# Designing a minibinder against GreA

The target is transcription elongation factor GreA from candidate phyla bacteria.

Target sequence: MQKFYLTKAGLEKFERELEGLKKRRPEIAEAIASAREQGDLSENSEYQTAKEEQEILESRIDELESILKNVSIIDGSSRHSKTAVALGSTIHLKEAAGGGELVFKLVGTMEADPFENIISDESPIGQALLGKKVGDKVALPRPSGPLDCEITAIK

Starting minibinder: MTREERFEEIMERFLEALREALEKGDDEAAEMIKWFYTDFIEAHPDLNTEKWVRRAEEIIREQ

Folding the sequences together gives this model.
């Protein structure tokens, strides 16, 4: 079973999109009915356009409903013990050589802001951190070669 | 703002930050910026990112 992980804001955004698409269903159905009343359907560009819009609309609705049926809400406040890195985690690391410290917050790509050290779970850094625990040694991928770190806290 | 528009806005910020770090001779900052924009690009495989890579390379070459 495929799982989708969203923040509460992300869930609300998809719910609003789905509601808007469902409101368009009657409008498109009416456009199709109106186009049929104008005669020859095989030559009617309005009918063809309306049917194409209907297909796109229904495909997006099906996609959103599947996402919303399989969503897990990410709430960092209830997971303070932080047994493993997950979406919503703030991860503290120390570099194995030289003692540098790094802090990342792991989010979905639509919320990522790398200037605030908020990284995507889909990025190389995010993928290296997902599922890790305090005390784990990780190699963070970077163009100059992996940076060996140890996770010191997950909040 | 669309996902692509957000991506482009963040990339513009990366290029400006890269230029500033190189002008100051702050090699450590420049390496961190290159790391983070590369990481960010890899999270957007569906977007055309080639122009951003070229722009970053051009800034580096100007050094």
């Amino acid at each position: 079973m495929q799982k989708f992980y969203l923040t509460k804001a992300g869930l609300e955004k998809f719910e609003r999109e789905l509601e808007g698409l469902k409101k368009r269903r009657p409008e498109i159905a009416e456009a199709i009915a109106s186009a049929r009343e104008q005669g020859d359907l095989s030559e009617n560009s309005e009918y063809q356009t309306a049917k194409e819009e209907q297909e796109i609309l229904e495909s997006r609705i099906d996609e959103l409903e599947s996402i919303l049926k399989n969503v897990s809400i990410i709430d960092g406040s209830s997971r303070h013990s932080k047994t493993a890195v997950a979406l919503g985690s703030t991860i503290h690391l120390k570099e194995a050589a030289g003692g540098g410290e790094l802090v990342f917050k792991l989010v979905g790509t639509m919320e990522a802001d790398p200037f605030e050290n908020i990284i995507s779970d889909e990025s190389p850094i995010g993928q290296a951190l997902l599922g890790k625990k305090v005390g784990d040694k990780v190699a963070l991928p970077r163009p100059s070669g992996p940076l060996d770190c140890e996770i010191t806290a997950i909040k | 703002m669309t996902r692509e528009e957000r991506f482009e806005e963040i990339m513009e910020r990366f290029l400006e930050a890269l230029r500033e770090a190189l002008e100051k001779g702050d090699d450590e900052a420049a390496e961190m910026i290159k790391w983070f924009y590369t990481d960010f690009i890899e999270a957007h495989p569906d977007l055309n990112t080639e122009k951003w890579v070229r722009r970053a390379e051009e800034i580096i070459r100007e050094q």

Every structure and binding outcome here is computed, and nothing has been measured.

## Step 1: p.Arg6Tyr/p.Asp39Asn/p.Glu42Trp/p.Ala43Gln

Binder Arg6 hydrogen-bonds to the backbone of target Ala112, and Asp39 to target Ser123 and the Ile125 backbone. Glu42 and Ala43 rest against target residues 122–124. Does this variant bind more tightly than the starting design?

Prediction: No, far less tightly.

No reliable pose emerges. Asparagine lacks aspartate's charge and may accept those hydrogen bonds less well, though any of the four mutations could be responsible.

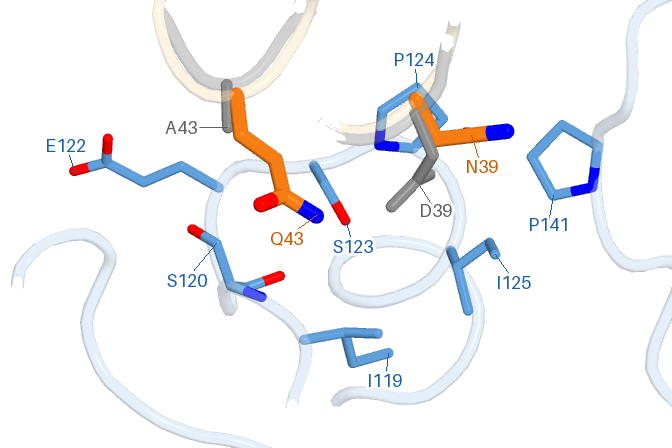
p.Asp39Asn/p.Ala43Gln overlaid on the starting pose near target Ser123 and Ile125, with old side chains gray, new ones orange and target residues blue. The close-ups each come from a single predicted structure, whose polar contacts are dashed; the text follows the consensus of the predictions, so the two can differ.

## Step 2: p.Ile10Leu/p.Arg13Trp/p.Trp35Tyr/p.Asp39Leu

Binder Ile10 touches target Pro114, and Arg13 forms a salt bridge with target Asp113. Trp35 nestles among target Ile125, Leu147 and residues 140–143, beside Asp39's hydrogen bonds. Is this set beneficial, detrimental or neutral?

Prediction: Strongly detrimental.

The binder's placement becomes uncertain. Losing two charged anchors while shrinking the main aromatic contact probably removes too much.

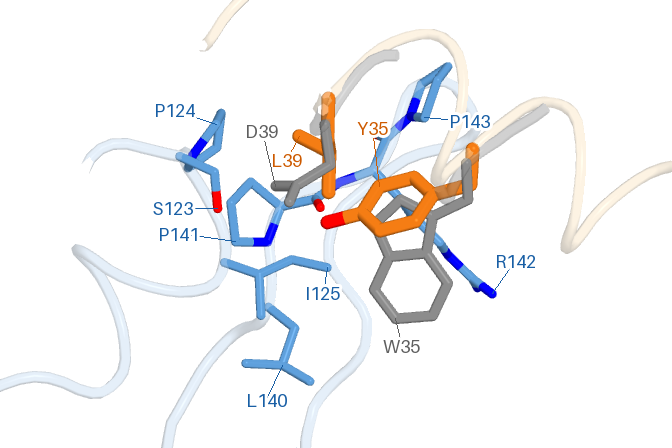
p.Trp35Tyr/p.Asp39Leu overlaid on the starting pose, with target Ser123, Ile125 and Pro141.

## Step 3: p.Arg13Trp/p.Ala17Gly/p.Met32Val/p.Glu42Trp

Binder Arg13 and Ala17 both touch target Phe115, Met32 grazes target Leu102, and Glu42 meets target Pro124. Is this a gain, a loss or neutral for binding?

Prediction: A large loss.

There is no dependable complex to inspect. Tryptophan cannot replace Arg13's salt bridge, and glycine may loosen the first helix.

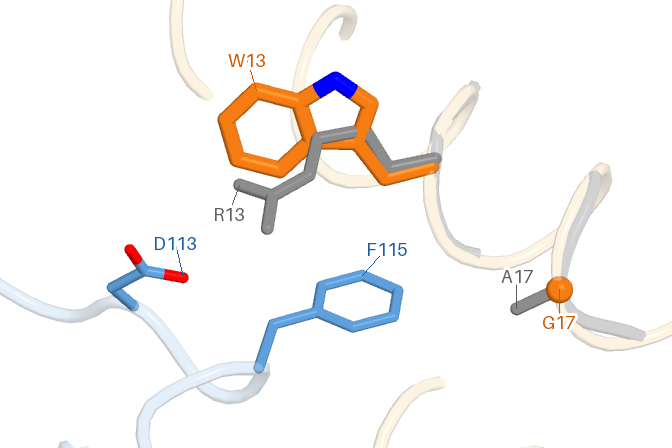
p.Arg13Trp/p.Ala17Gly overlaid on the starting pose, with target Asp113 and Phe115.

## Step 4: p.Ile10Glu/p.Arg13Asp/p.Ala17Glu/p.Glu42Thr

Binder Ile10, Arg13 and Ala17 line the target's Asp113–Phe115 loop, while Glu42 sits against target Pro124. Is the effect on affinity enhancing, neutral or detrimental?

Prediction: Detrimental, by a wide margin.

The variant finds no convincing pose. Three new carboxylates would face an acidic residue and two nonpolar rings, likely combining repulsion with costly charge burial.

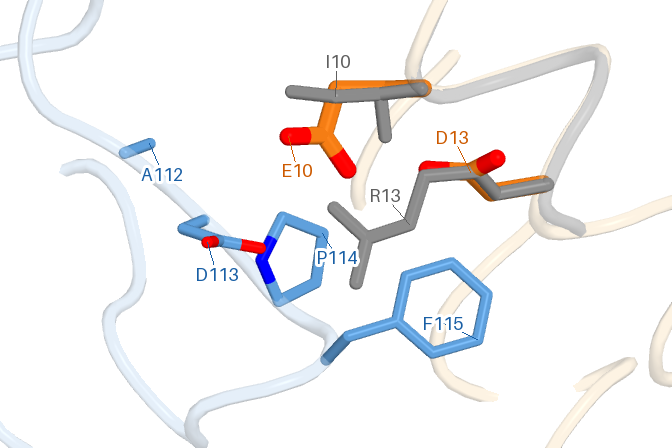
p.Ile10Glu/p.Arg13Asp overlaid on the starting pose, with target Asp113, Pro114 and Phe115.

## Step 5: p.Met1Glu/p.Ala30Val/p.Thr38Asp/p.Glu57Arg

Binder Thr38, on the second helix, touches target Pro143. The other three positions have no consistent contact with GreA. Does this set improve complementarity?

Prediction: Yes, binding improves.

Asp38 keeps the Pro143 contact, and the others stay off the interface. The contacts don't explain the gain, and no single mutation can take credit. All four carry forward into the working design.

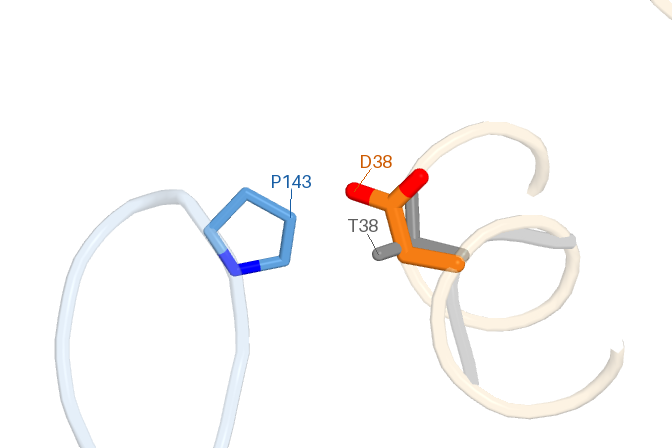
p.Thr38Asp beside target Pro143.

## Step 6: p.Arg13Lys/p.Phe14Val/p.Phe40Gly

Binder Arg13 pairs with target Asp113, Phe14 covers target Pro114 and Phe115, and Phe40 also meets that proline. The claim is that this variant outbinds the working design: agree or disagree?

Prediction: Disagree; it binds far worse.

No trustworthy pose remains. Lysine preserves the charge, but removing two aromatic rings probably strips away much of the surface that cradles Pro114.

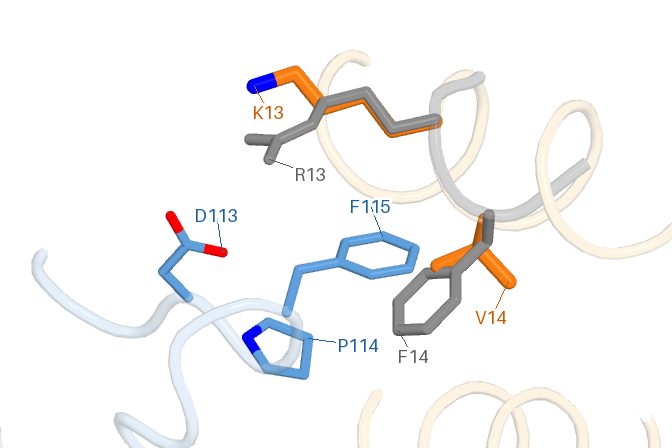
p.Arg13Lys/p.Phe14Val with target Asp113, Pro114 and Phe115.

## Step 7: p.Ile10Met/p.Phe14Ile/p.Glu42Asp

Binder Ile10 and Phe14 share target Pro114, with Phe14 also reaching target Phe115. Glu42 touches target Pro124. Does this variant bind more tightly than the working design?

Prediction: No, much less tightly.

Met10 spreads across target residues 113–115, Ile14 and Asp42 keep their partners, and binder Phe40 reaches target Ala112. However, Arg13 loses its salt bridge to target Asp113 without being mutated. The extra packing may not compensate for that.

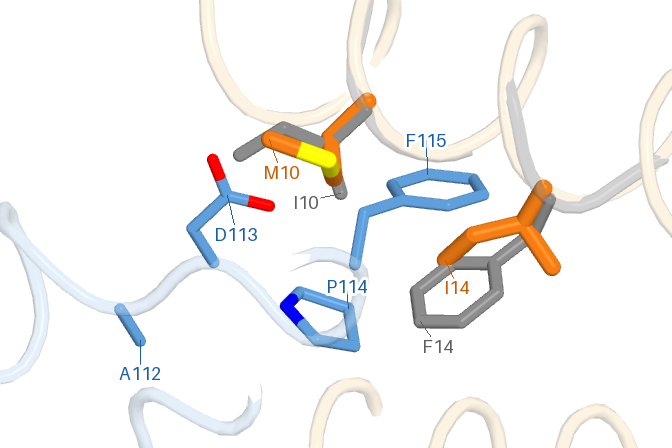
p.Ile10Met/p.Phe14Ile by target Asp113, Pro114 and Phe115, with the old binder overlaid on the new pose.

## Step 8: p.Arg3Trp/p.Arg6Tyr/p.Arg13Val/p.Asp39Asn

Binder Arg3 touches target Met110, and Arg6 hydrogen-bonds to the backbone there and at target Ala112. Arg13 and Asp39 anchor to target Asp113 and Ser123, respectively. Which label fits: beneficial, detrimental or neutral?

Prediction: Severely detrimental.

The binder cannot be placed with confidence. Removing three arginines likely weakens attraction to this acidic stretch of GreA.

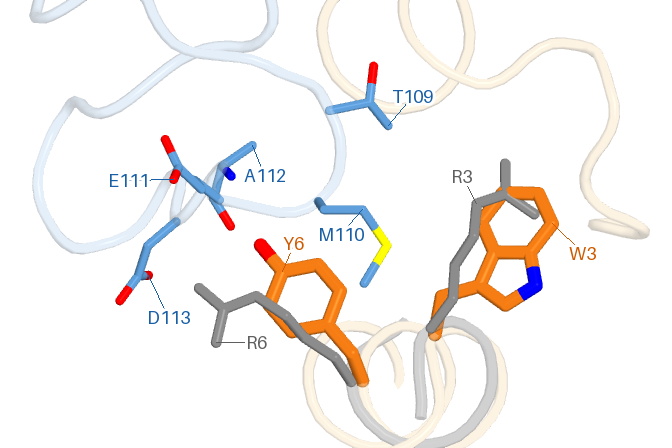
p.Arg3Trp/p.Arg6Tyr overlaid on the working design's pose, with target Met110, Glu111 and Ala112.

## Step 9: p.Trp35Gln/p.Asp39Val/p.Phe40Asp/p.Glu42Gln

On the binder's second helix, Trp35 and Asp39 both meet target Ile125, while Phe40 and Glu42 touch target Pro114 and Pro124, respectively. Gain, loss or neutral?

Prediction: A heavy loss.

The binding mode is unresolved. Two aromatics turn polar and a hydrogen-bond acceptor turns nonpolar, plausibly reversing the pattern this surface suits.

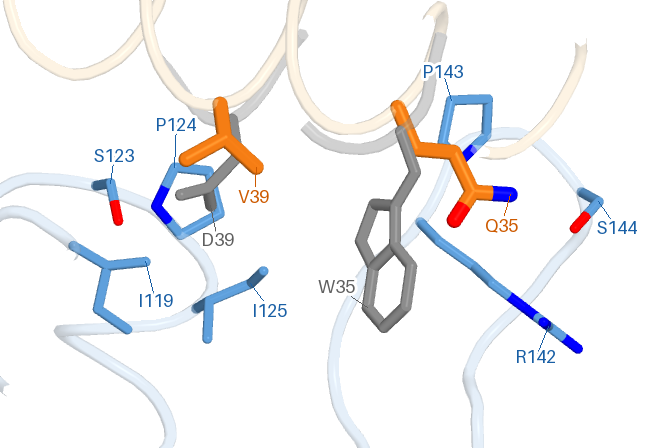
p.Trp35Gln/p.Asp39Val overlaid on the working design's pose, with target Ser123, Ile125 and Pro143.

## Step 10: p.Ile10His/p.Phe14Asn/p.Phe36Trp/p.Phe40Ile

Binder Ile10, Phe14 and Phe40 surround target Pro114, and Phe36 lies against target Phe104 and Ile125. Do these mutations enhance affinity, reduce it or leave it alone?

Prediction: They reduce it sharply.

No clear pose appears. Histidine and asparagine are probably poor partners for the nonpolar proline ring, and tryptophan may crowd Phe36's site.

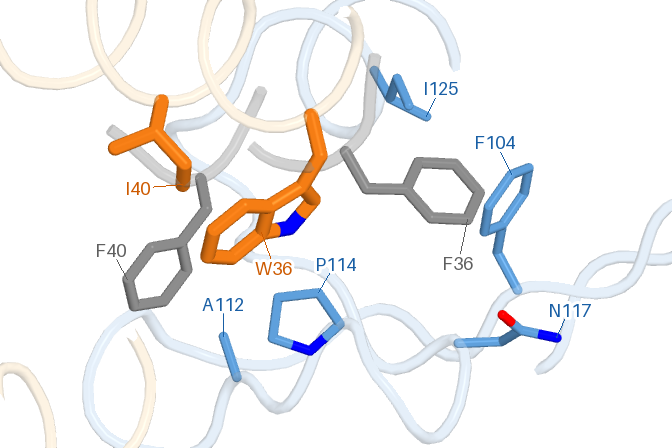
p.Phe36Trp/p.Phe40Ile overlaid on the working design's pose, with target Phe104, Pro114 and Ile125.

## Step 11: p.Arg3Ile/p.Arg6Met/p.Ala17Val/p.Asp39Met

Binder Arg3 and Arg6 engage target Met110, Ala17 brushes target Phe115, and Asp39 hydrogen-bonds to target Ser123 and Ile125. Does the variant fit GreA better?

Prediction: No, binding worsens greatly.

Its position on the target is uncertain. Methionine cannot reproduce the hydrogen bonds of Arg6 or Asp39, which may help hold both helices in register.

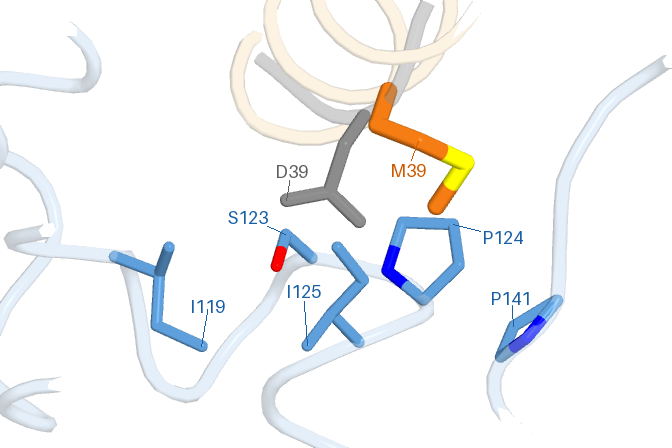
p.Asp39Met overlaid on the working design's pose, with target Ser123, Pro124 and Ile125.

## Step 12: p.Ile10Gly/p.Arg13Lys/p.Phe14Leu/p.Asp38Leu

Binder Ile10, Arg13 and Phe14 grip target residues 113–115, and Asp38 touches target Pro143. Would you agree that this variant is the better binder?

Prediction: Disagree; it is much weaker.

The complex has no well-defined arrangement. Glycine and leucine offer less surface than the residues they replace, likely leaving gaps around Pro114.

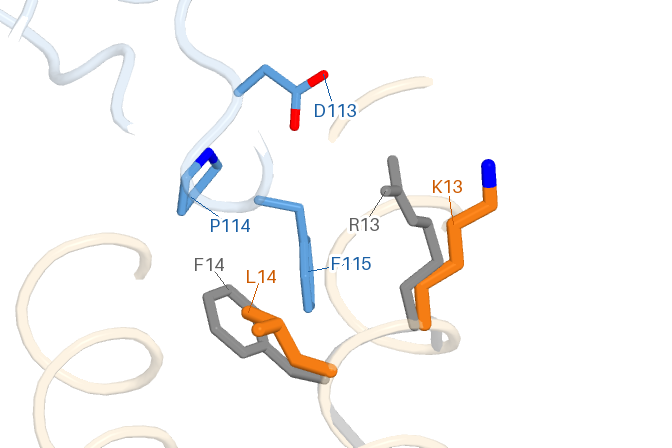
p.Arg13Lys/p.Phe14Leu overlaid on the working design's pose, with target Asp113, Pro114 and Phe115.

## Step 13: p.Arg13Trp/p.Ala17Leu/p.Phe36His/p.Asp38Trp

Binder Arg13 bridges to target Asp113, and Ala17 skims target Phe115. Phe36 contacts target Phe104 and Ile125, while Asp38 meets target Pro143. Is binding tighter than in the working design?

Prediction: No, far looser.

Trp13 and Leu17 lean on Phe115, but the salt bridge is gone. His36 trades its nonpolar contacts for a hydrogen bond to target Asn117. Trp38 covers target Pro124 and residues 141–143, while binder Trp35 stops packing against Pro141 and Pro143, suggesting the two tryptophans compete for space.

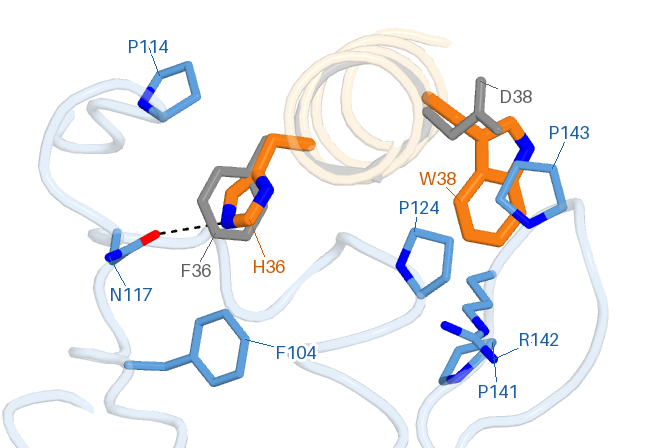
p.Phe36His/p.Asp38Trp by target Phe104, Asn117 and Pro143, with the old binder overlaid on the new pose.

## Step 14: p.Arg6Tyr/p.Asp38Leu/p.Ala43Ile/p.His44Leu

Binder Arg6 bonds to the target backbone at Met110 and Ala112. Asp38 touches target Pro143, Ala43 target Glu122 and Ser123, and His44 target Thr109. Beneficial, detrimental or neutral?

Prediction: Highly detrimental.

Tyr6 bonds to the target backbone at Thr109 and Ala112, Leu38 keeps Pro143, and Ile43 adds target Thr109 and Ser120, while Leu44 disengages. These contacts don't explain the drop. Losing arginine's charge or pushing isoleucine against polar residues might contribute.

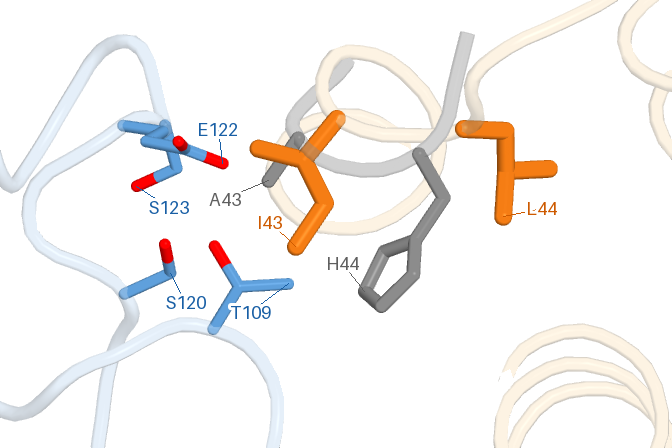
p.Ala43Ile/p.His44Leu with target Thr109, Ser120, Glu122 and Ser123.

## Step 15: p.Tyr37Met/p.Glu42Lys/p.His44Asn

Binder Tyr37 makes no lasting target contact, Glu42 rests on target Pro124, and His44 touches target Thr109. Is the result a gain, a loss or neutral?

Prediction: A gain.

Lys42 retains Pro124, Asn44 only grazes Thr109, and Met37 stays clear. Binder Ala43 loses touch with target Glu122, so added packing is not the explanation. Swapping negative charge for positive may suit the acidic surroundings, though that mutation is not tested alone. All three join the working design.

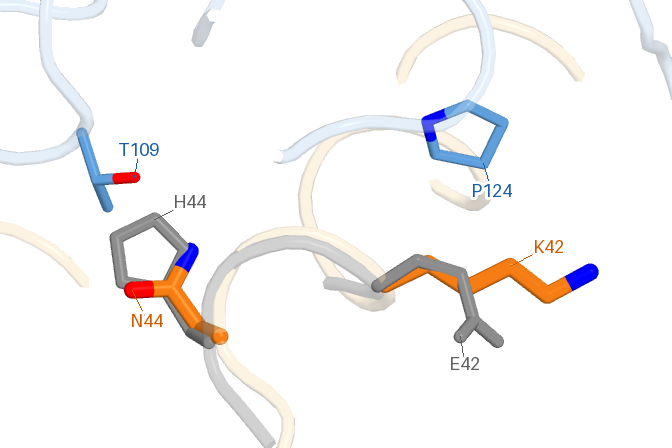
p.Glu42Lys/p.His44Asn with target Pro124 and Thr109.

## Step 16: p.Phe14His/p.Ala17Lys/p.Asp38Glu

Binder Phe14 covers target Pro114 and Phe115, Ala17 lightly touches the latter, and Asp38 meets target Pro143. Is the effect on affinity enhancing, neutral or detrimental?

Prediction: Very detrimental.

His14 and Glu38 keep the same partners, and Lys17 now presses on Phe115. No lost contact accounts for the result, but polar side chains may be costly against these nonpolar rings.

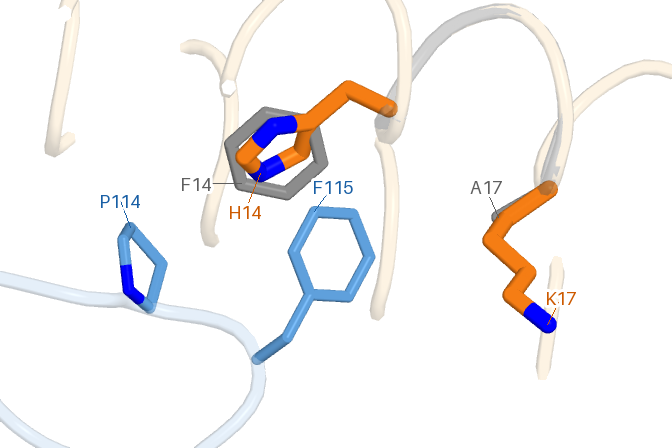
p.Phe14His/p.Ala17Lys by target Pro114 and Phe115, with the old binder overlaid on the new pose.

## Step 17: p.Phe40Tyr/p.Asp46Met/p.Lys51Pro/p.Ile59Met

Binder Phe40 sits against target Pro114. Asp46, in a loop, and Lys51 and Ile59, on the third helix, have no regular target contact. Does complementarity improve?

Prediction: Yes, binding strengthens.

Tyr40 keeps an aromatic ring on Pro114, and the other three remain off the interface. Binder Arg3 gains a salt bridge to target Glu122 and contact with target Thr109, while Ala43 regains Glu122. A subtle repositioning may be responsible, but its source is not isolated. All four mutations are kept.

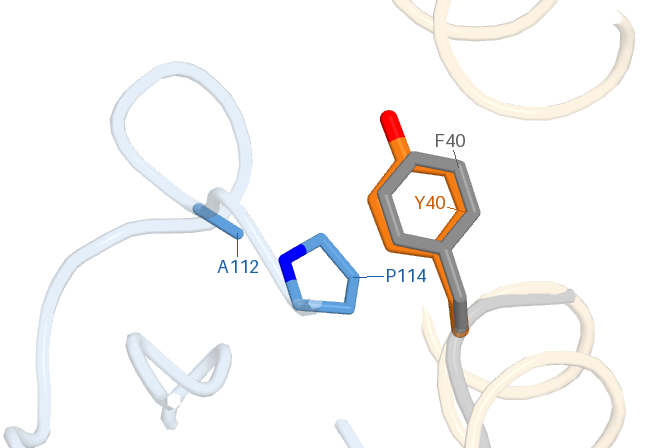
p.Phe40Tyr with target Ala112 and Pro114.

## What GreA wants from a binder

The best design combines steps 5, 15 and 17. It has a confidently modelled interface and is predicted to bind far better than the start.

Final minibinder: ETREERFEEIMERFLEALREALEKGDDEAVEMIKWFMDDYIKANPMLNTEPWVRRAREMIREQ

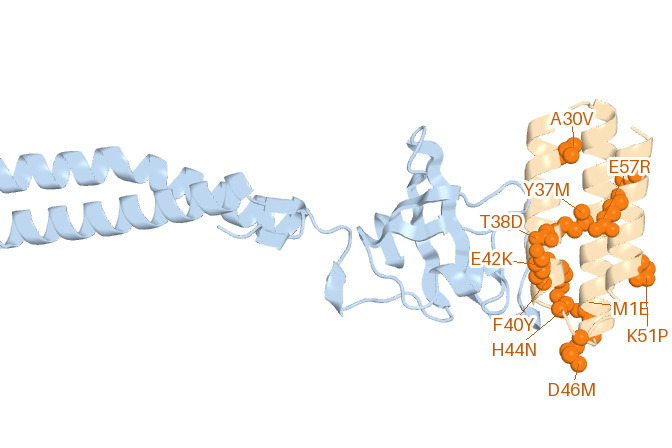
The final complex, with the target pale blue, the binder pale orange and side chains that differ from the start as orange spheres.

Because mutations always come in groups, each positional preference is an inference. The predictions favor a nonpolar cradle for target Pro114 and Phe115, built from binder Ile10, Phe14 and an aromatic ring at position 40. They also favor Trp35 against target Ile125 and residues 140–143, with Phe36 on target Phe104.

Around that core, they favor binder Arg13 paired with target Asp113, Arg3 near target Glu122, Arg6 bonding to the target backbone, and Asp39 accepting hydrogen bonds from target Ser123 and Ile125. The rim is more flexible, accommodating Asp38, Lys42 and Asn44, while positions 17 and 43 appear best left as alanine.

The predictions argue against putting polar groups in the nonpolar cradle, crowding Trp35, or trading charged anchors for extra hydrophobic contact.